The target is a DUF1579 domain-containing protein from Alphaproteobacteria, possibly a single domain of it.

Target sequence: MEAQTEREQSPEEGWLRRLVGEWNVEAPAPDGEGTIKGRETARLFGSWVLLEGSSQMPDGSVHASLMTLGFDPARGRVVGNWVGSMMSHLWVYEGGLDAAGTTLTLDTSGPAMDGSGASADYQDVITFEGEDTRILTSRQRQPDGAWRDLFCVRYSREG

Starting minibinder sequence: MPRSLSASGSYALWLNQYLNDPDLPPELREEIRRVLRAWASGDEDEEVVEQAMRDLMREILRLRR

The predicted pose of the binder on its target:
């Protein structure tokens, strides 16, 4: 008898495995001049996906990131976190797939972007457009309950 | 197609991070706070606020060469 319980792969785990690979990253440049380019390598760590990213900023500095995502079968939710080399806040995720199984929505919270030091609620929304392109849209919850889109990042699989 | 190409949220993210830079001139820090409050309120013309954010980002990047 094995100590671990074998379980069938959930739709969430199947979706998360689609992230595995090498990706070119494109996001709006901070000075408004074109886009920044980056890379992301995503690999399996057991049932988790570890996503390591890097981008070169116009000032020559490198901004790096680490995202960890997995499926928690006891909660029926995707869970994880995100950290960036330019920030000290740990972004903790909890989320799930839409009914169509194409879009992952990750809830999180962190500093409001108003200079006050207060906290706000956010969503990072990830949608595949085929197997070789995915879009991440980040949005912030407003006082009236609506979502305000913040930015969009495009990922293209390296082939 | 990307769902949104808005840059203002990106500028807000970057500017908010720079508030933690201890080497940033105090005057620039106060200007960042002012612009972030304007962006967050949503009451001002978004194009005017976005241009202010872009100008701040360009100034910050120039200083950090």
């Amino acid at each position: 008898m094995e100590a671990q319980t074998e379980r069938e792969q959930s739709p969430e785990e199947g979706w998360l495995r689609r992230l595995v690979g090498e990706w070119n990253v494109e996001a709006p440049a901070p000075d408004g001049e074109g886009t920044i380019k980056g890379r992301e390598t995503a690999r399996l760590f057991g049932s988790w996906v570890l996503l390591e990213g890097s981008s070169q900023m116009p000032d020559g500095s490198v901004h790096a990131s680490l995202m960890t995502l997995g499926f928690d079968p006891a909660r029926g939710r995707v869970v994880g976190n995100w950290v960036g080399s330019m920030m000290s806040h740990l972004w903790v995720y909890e989320g799930g797939l839409d009914a169509a199984g194409t879009t992952l929505t990750l809830d999180t919270s962190g500093p409001a972007m108003d200079g006050s030091g207060a906290s706000a609620d956010y969503q990072d929304v990830i949608t595949f457009e085929g197997e070789d392109t995915r879009i991440l849209t980040s949005r912030q919850r407003q006082p009236d309950g609506a979502w305000r889109d913040l930015f969009c990042v495009r990922y293209s699989r390296e082939g | 197609m990307p769902r949104s190409l808005s840059a203002s949220g990106s500028y807000a993210l970057w500017l908010n991070q720079y508030l933690n830079d201890p080497d940033l001139p105090p005057e620039l820090r106060e200007e960042i706070r002012r612009v972030l409050r304007a962006w967050a309120s949503g009451d001002e013309d978004e194009e005017v606020v976005e241009q202010a954010m872009r100008d701040l980002m360009r100034e910050i990047l120039r200083l950090r060469r």

All structures and outcomes here were computed, with each effect judged by comparing predicted interfaces rather than by measurement.

The first design changed the binder's methionine 1 to lysine, arginine 3 to lysine, serine 4 to threonine and arginine 37 to aspartate. It ranked lower than its parent, the starting sequence. Met1 had made a backbone hydrogen bond to target Glu129, while the other positions had little or no contact. The variant could not be placed reliably on the target, so the cause remained unclear.

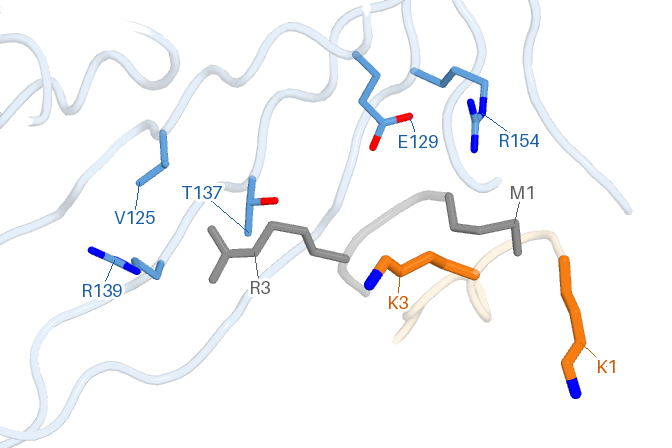
Arginine 3 to lysine and methionine 1 to lysine, overlaid on the parent's pose near target Glu129 and Arg154, with old side chains gray, new ones orange and target residues blue. These views use one predicted model apiece and draw its polar contacts as dashes; the text follows the consensus of the predictions, so the two can differ.

Design 2 combined methionine 1 to glutamate, serine 8 to leucine, leucine 13 to methionine and leucine 19 to glutamate. The modelled interaction got weaker. Glu1 lost the bond to target Glu129, perhaps because like charges repel. Met13 added target Leu150 to its contacts with Met113 and Phe151, but Leu8 and Glu19 only grazed the target.

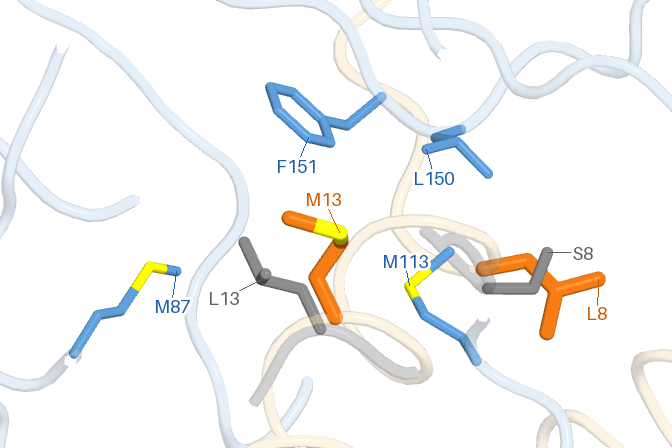
Leucine 13 to methionine and serine 8 to leucine, with target Met113, Leu150 and Phe151.

Changing alanine 12 to tyrosine and the binder's methionine 57 to tryptophan gave a design that ranked far lower. The original residues had rested against target Met113 and Pro30, respectively. No dependable pose emerged with the aromatic replacements, suggesting that one or both were too bulky.

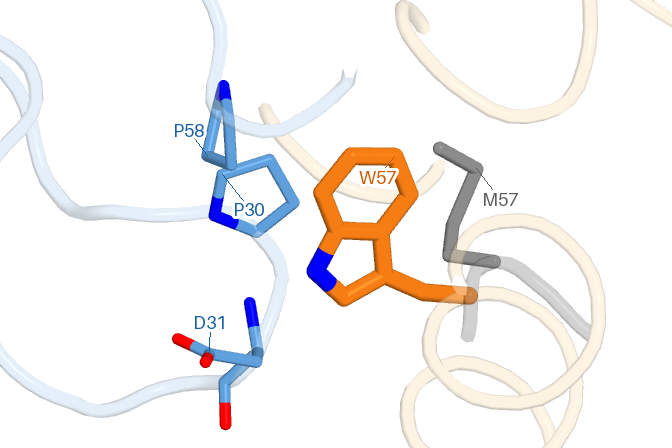
Binder methionine 57 to tryptophan, with target Pro30, Asp31 and Pro58.

Design 4, tryptophan 39 to histidine, ranked lower. Trp39, in the second helix, had lain against target Arg148 and Leu150 and made a backbone hydrogen bond with Arg148. Histidine kept only the packing against Arg148. Its smaller, more polar ring probably could not cover the neighbouring leucine.

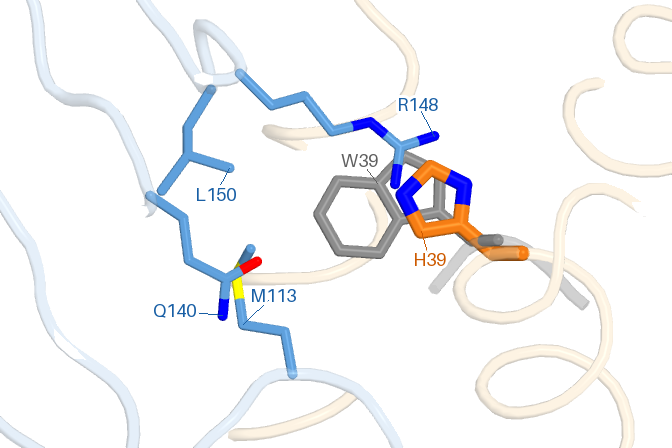
Tryptophan 39 to histidine, with target Arg148 and Leu150.

With serine 8 to valine and leucine 19 to isoleucine, the modelled interaction weakened. Val8 made no lasting contact, and Ile19 settled against target Gly115, but the whole binder shifted. Leu13 traded target Phe151 for Trp91, and Trp14 left target Pro30 and Met57. Both new residues are beta-branched and less suited to a helix, which may have disturbed the first helix.

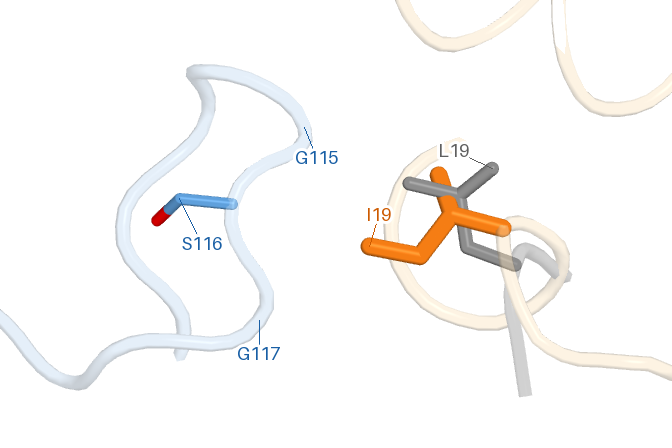
Leucine 19 to isoleucine near target Gly115 and Ser116, with the parent overlaid on the new pose.

Design 6 changed arginine 54 to lysine and ranked about level with the parent. From the third helix, Arg54 had leaned on target Asp31 and Gly32, whereas lysine found no consistent partner. Those contacts seemed dispensable, and the parent was kept.

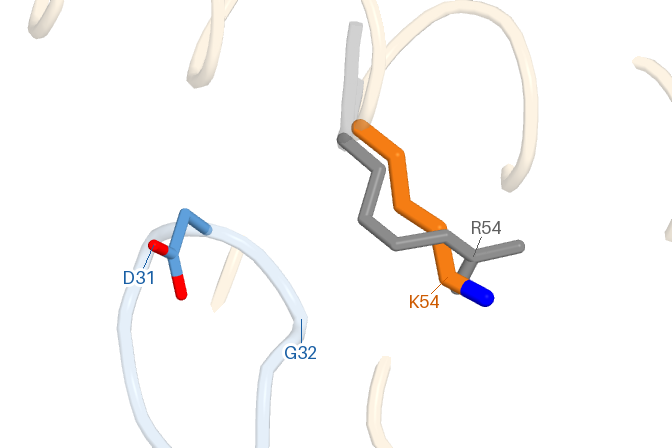
Arginine 54 to lysine, with target Asp31 and Gly32.

Substituting tryptophan 39 to glutamate weakened the modelled interaction. Glu39 formed a salt bridge with target Arg148 but gave up the packing on Leu150. Contacts also rearranged along the first helix, where Gly9 lost its backbone hydrogen bond to target Leu150. A complementary charge was apparently a poor exchange for a broad aromatic surface.

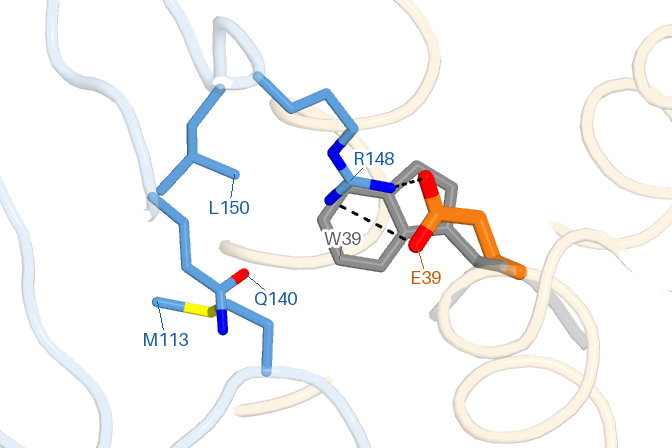
Tryptophan 39 to glutamate, with target Met113, Arg148 and Leu150.

Design 8, leucine 61 to phenylalanine, ranked higher. Leu61, in the third helix, had touched target Asp31, Pro58 and Asp59. Phenylalanine retained these and also reached target Pro30 and Met57, while binder Ser10 gained contact with target Phe151. The flat ring probably filled the space between the two proline-bearing loops more completely. This design became the parent.

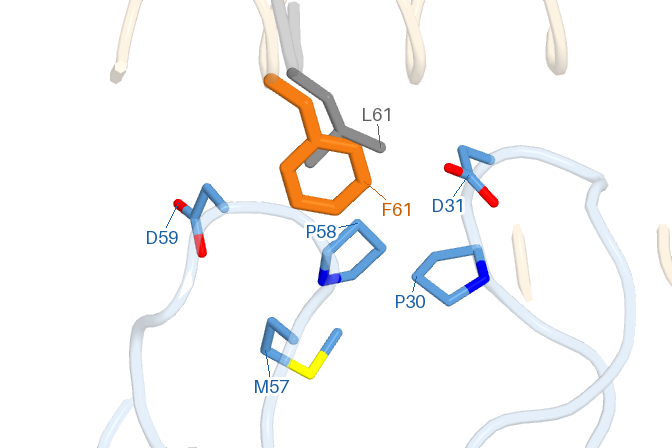
Leucine 61 to phenylalanine, with target Pro30, Asp31, Met57, Pro58 and Asp59.

Next, asparagine 20 to tyrosine gave a design that ranked lower. Asn20 had skimmed target Ser88, and tyrosine merely brushed Gly117. Elsewhere, Ser10 lost target Phe151, Arg58 stopped packing against target Asp31, and Phe61 lost target Met57. In this background the ring seemed to unsettle other contacts without finding a seat of its own.

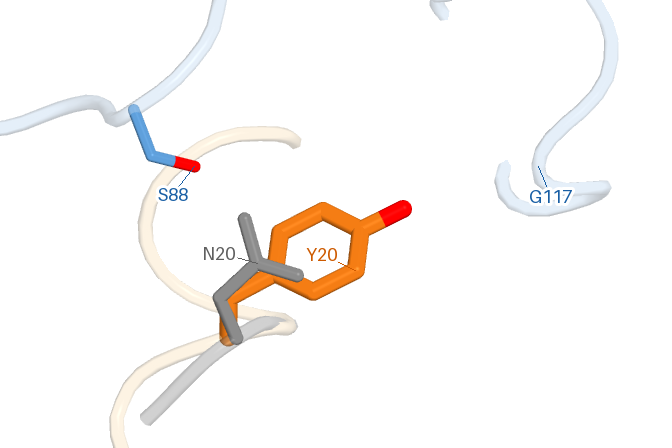
Asparagine 20 to tyrosine, with target Ser88 and Gly117.

Design 10 carried leucine 5 to valine, glutamine 17 to arginine, arginine 58 to glutamate and phenylalanine 61 to tryptophan. The modelled interaction became much weaker. Val5 added target Phe151, and Arg17 moved from target Met87 to Met86. Glu58 lost the arginine's hydrogen bond and packing with target Asp31, while Trp61 retained only target Pro58. Charge repulsion and an oversized ring were plausible causes, though neither was tested alone.

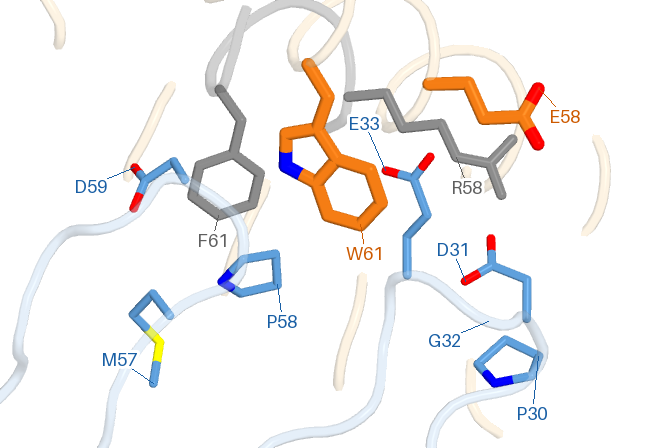
Phenylalanine 61 to tryptophan and arginine 58 to glutamate, with target Pro30, Asp31, Glu33 and Pro58.

The combination of leucine 5 to glutamine, tyrosine 11 to serine, alanine 12 to leucine and tryptophan 39 to glutamine ranked lower. Gln5 lost target Cys152, and Gln39 kept only a faint contact with target Arg148. Ser11 replaced packing on target Pro30 with a hydrogen bond to its backbone, and Leu12 stayed against target Met113. Overall, the loss of nonpolar surface probably outweighed the new bond.

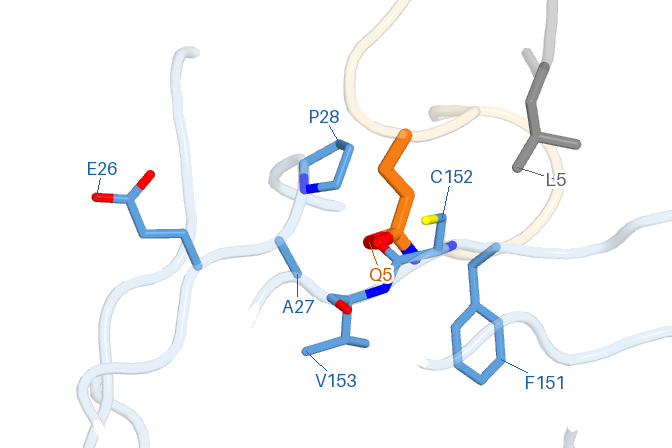
Leucine 5 to glutamine near target Phe151 and Cys152, with the parent overlaid on the new pose.

In design 12, arginine 64 to leucine, the modelled interaction got weaker. Arg64 had formed a salt bridge with target Asp59, which an uncharged leucine could not replace. Nearby Phe61 also lost target Met57, so the bridge may have helped hold the end of the third helix in place.

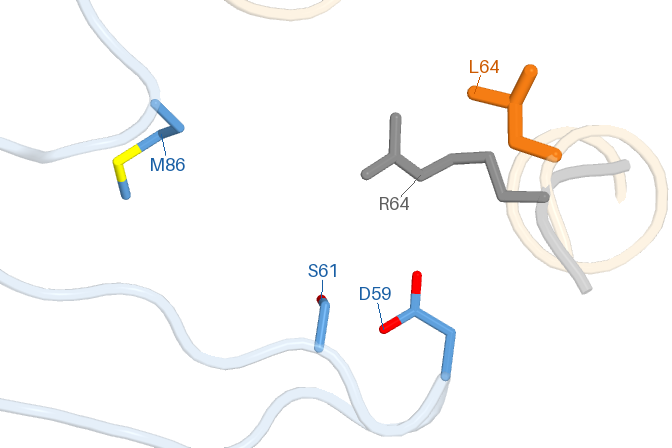
Arginine 64 to leucine, with target Asp59 and Ser61.

Arginine 37 to glutamate together with arginine 58 to methionine ranked lower. Position 37 remained at the fringe of target Asp114. Met58 still lay against target Asp31 but could not hydrogen-bond to its backbone as arginine had, and Phe61 lost Asp31. Both substitutions removed positive charge near target aspartates, and either could have been responsible.

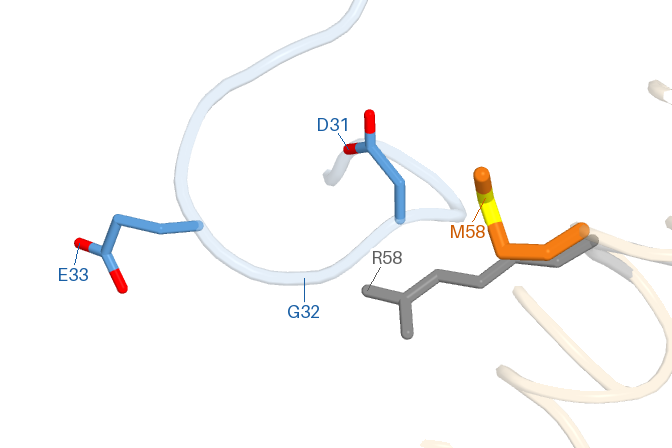
Arginine 58 to methionine, with target Asp31, Gly32 and Glu33.

Design 14 changed leucine 5 to isoleucine and tyrosine 11 to isoleucine, and the modelled interaction got stronger. Leu5 had touched only target Cys152, whereas Ile5 spread along that strand to Asp149 and Phe151. Position 11 moved from target Pro30 to Gly32. Arg54 gained a hydrogen bond to the backbone of target Gly32, although Arg58 and Gly9 lost theirs to target Asp31 and Leu150. Beta-branched isoleucine may have suited the strand, but the two effects could not be separated. Both substitutions were carried forward.

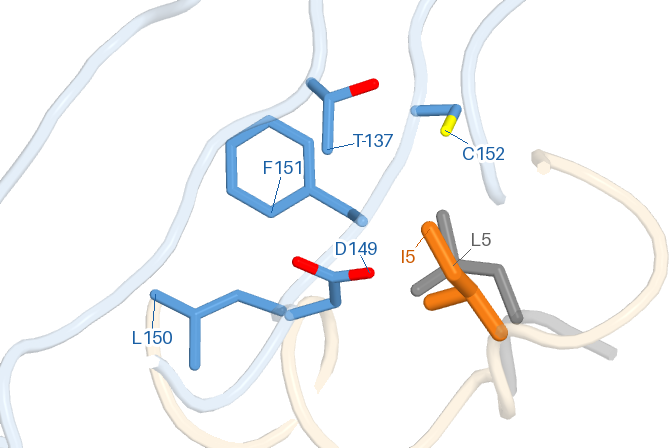
Leucine 5 to isoleucine, with target Asp149, Phe151 and Cys152.

Design 15 brought together leucine 13 to serine, tryptophan 14 to tyrosine, asparagine 20 to tyrosine and leucine 56 to valine. It ranked higher. Ser13 kept target Phe151 but released Met87 and Met113. Tyr14 covered less surface than tryptophan, retaining target Pro30 and hydrogen-bonding to the backbone of Pro28. Position 56 stayed out of the interface.

Tyr20 now packed against target Met87 and Pro111 and formed a backbone-to-backbone hydrogen bond with Ser88. Since this substitution had ranked lower on its own in an earlier parent, its value seemed to depend on context. Perhaps shrinking residue 13 or 14 let the helix settle differently. All four substitutions entered the new parent.

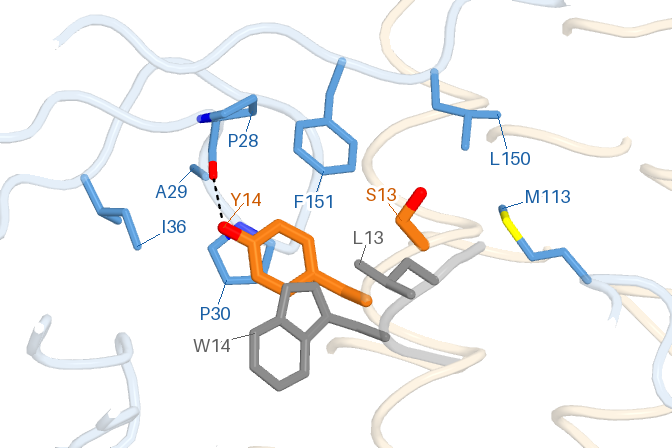
Tryptophan 14 to tyrosine and leucine 13 to serine, with target Pro28, Pro30, Met113 and Phe151.

Tryptophan 39 to asparagine, paired with the binder's methionine 57 to phenylalanine, ranked lower. Asn39 lost the tryptophan's contacts with target Met113, Arg148 and Leu150. Phe57 rested on target Pro30 as methionine had, and Arg58 lost its salt bridge to target Asp31. The earlier results at position 39 made the missing tryptophan the likelier cause.

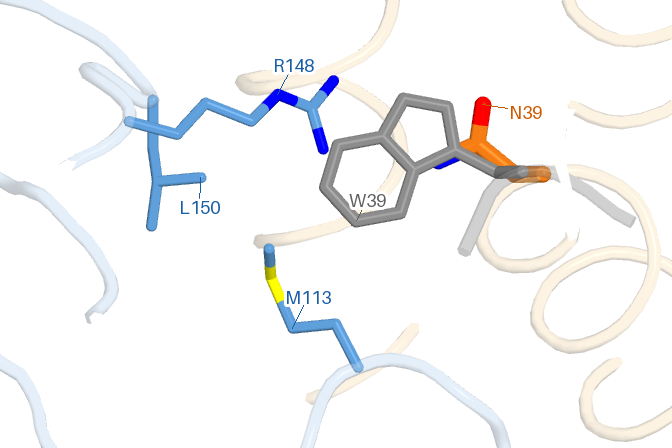
Tryptophan 39 to asparagine, with target Met113, Arg148 and Leu150.

Design 17 changed tyrosine 14 to tryptophan, and the modelled interaction was essentially unchanged. Tryptophan preserved the hydrogen bond to target Pro28 and the packing on Pro30, and added target Ile36, Met57 and His63. The extra contacts brought no clear benefit, suggesting that tyrosine here had not driven the gain in design 15. The parent kept Tyr14.

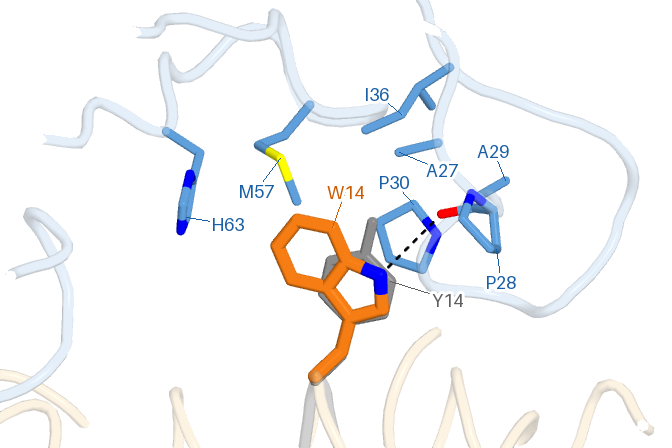
Tyrosine 14 to tryptophan, with target Pro28, Pro30, Ile36, Met57 and His63.

With arginine 58 to lysine, the design ranked about the same. Arg58 had formed salt bridges with target Asp31 and Glu33, while lysine held no persistent contact. A positive charge near this acidic loop may have been enough without specific pairing. The parent was again retained.

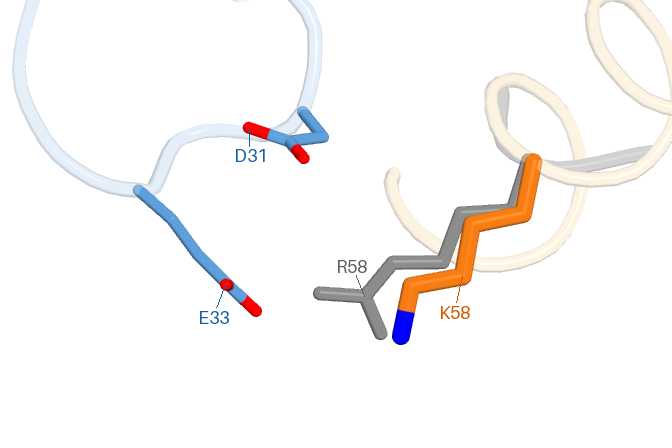
Arginine 58 to lysine, with target Asp31 and Glu33.

The best overall was design 15, which ranked far higher than the start and had a confidently predicted interface. It carried Ile5, Ile11, Ser13, Tyr14, Tyr20, Val56 and Phe61.

Final sequence: MPRSISASGSIASYLNQYLYDPDLPPELREEIRRVLRAWASGDEDEEVVEQAMRDVMREIFRLRR

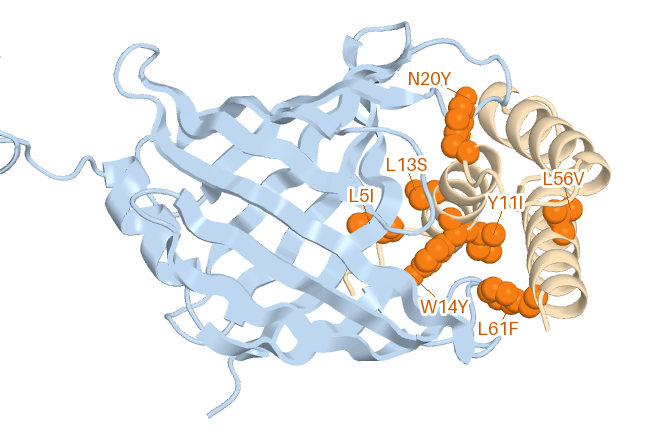
The final complex, with the target pale blue, the binder pale orange and side chains that differ from the start as orange spheres.

The predictions favor a binder that covers the target's nonpolar patches with well-fitted side chains. Position 39 wants tryptophan against target Met113, Arg148 and Leu150, and position 61 wants phenylalanine between target Pro30 and Pro58. Position 14 accepts tyrosine or tryptophan beside target Pro28 and Pro30. Isoleucines at 5 and 11 were favored as a pair, along the target's Asp149 to Cys152 strand and its Gly32 loop. Tyr20 suited target Met87 and Pro111 only alongside other substitutions. Positive charge is favored at the acidic edge, with Arg64 facing target Asp59 and arginine or lysine at 58 near target Asp31 and Glu33.

The clearest things to avoid are smaller polar residues at 39 and loss of the salt bridge at 64. With less certainty, because they came in combinations, the predictions also disfavor large aromatics at binder positions 12 and 57, tryptophan at 61, a neutral or acidic residue at 58, and beta-branched residues at 8 and 19.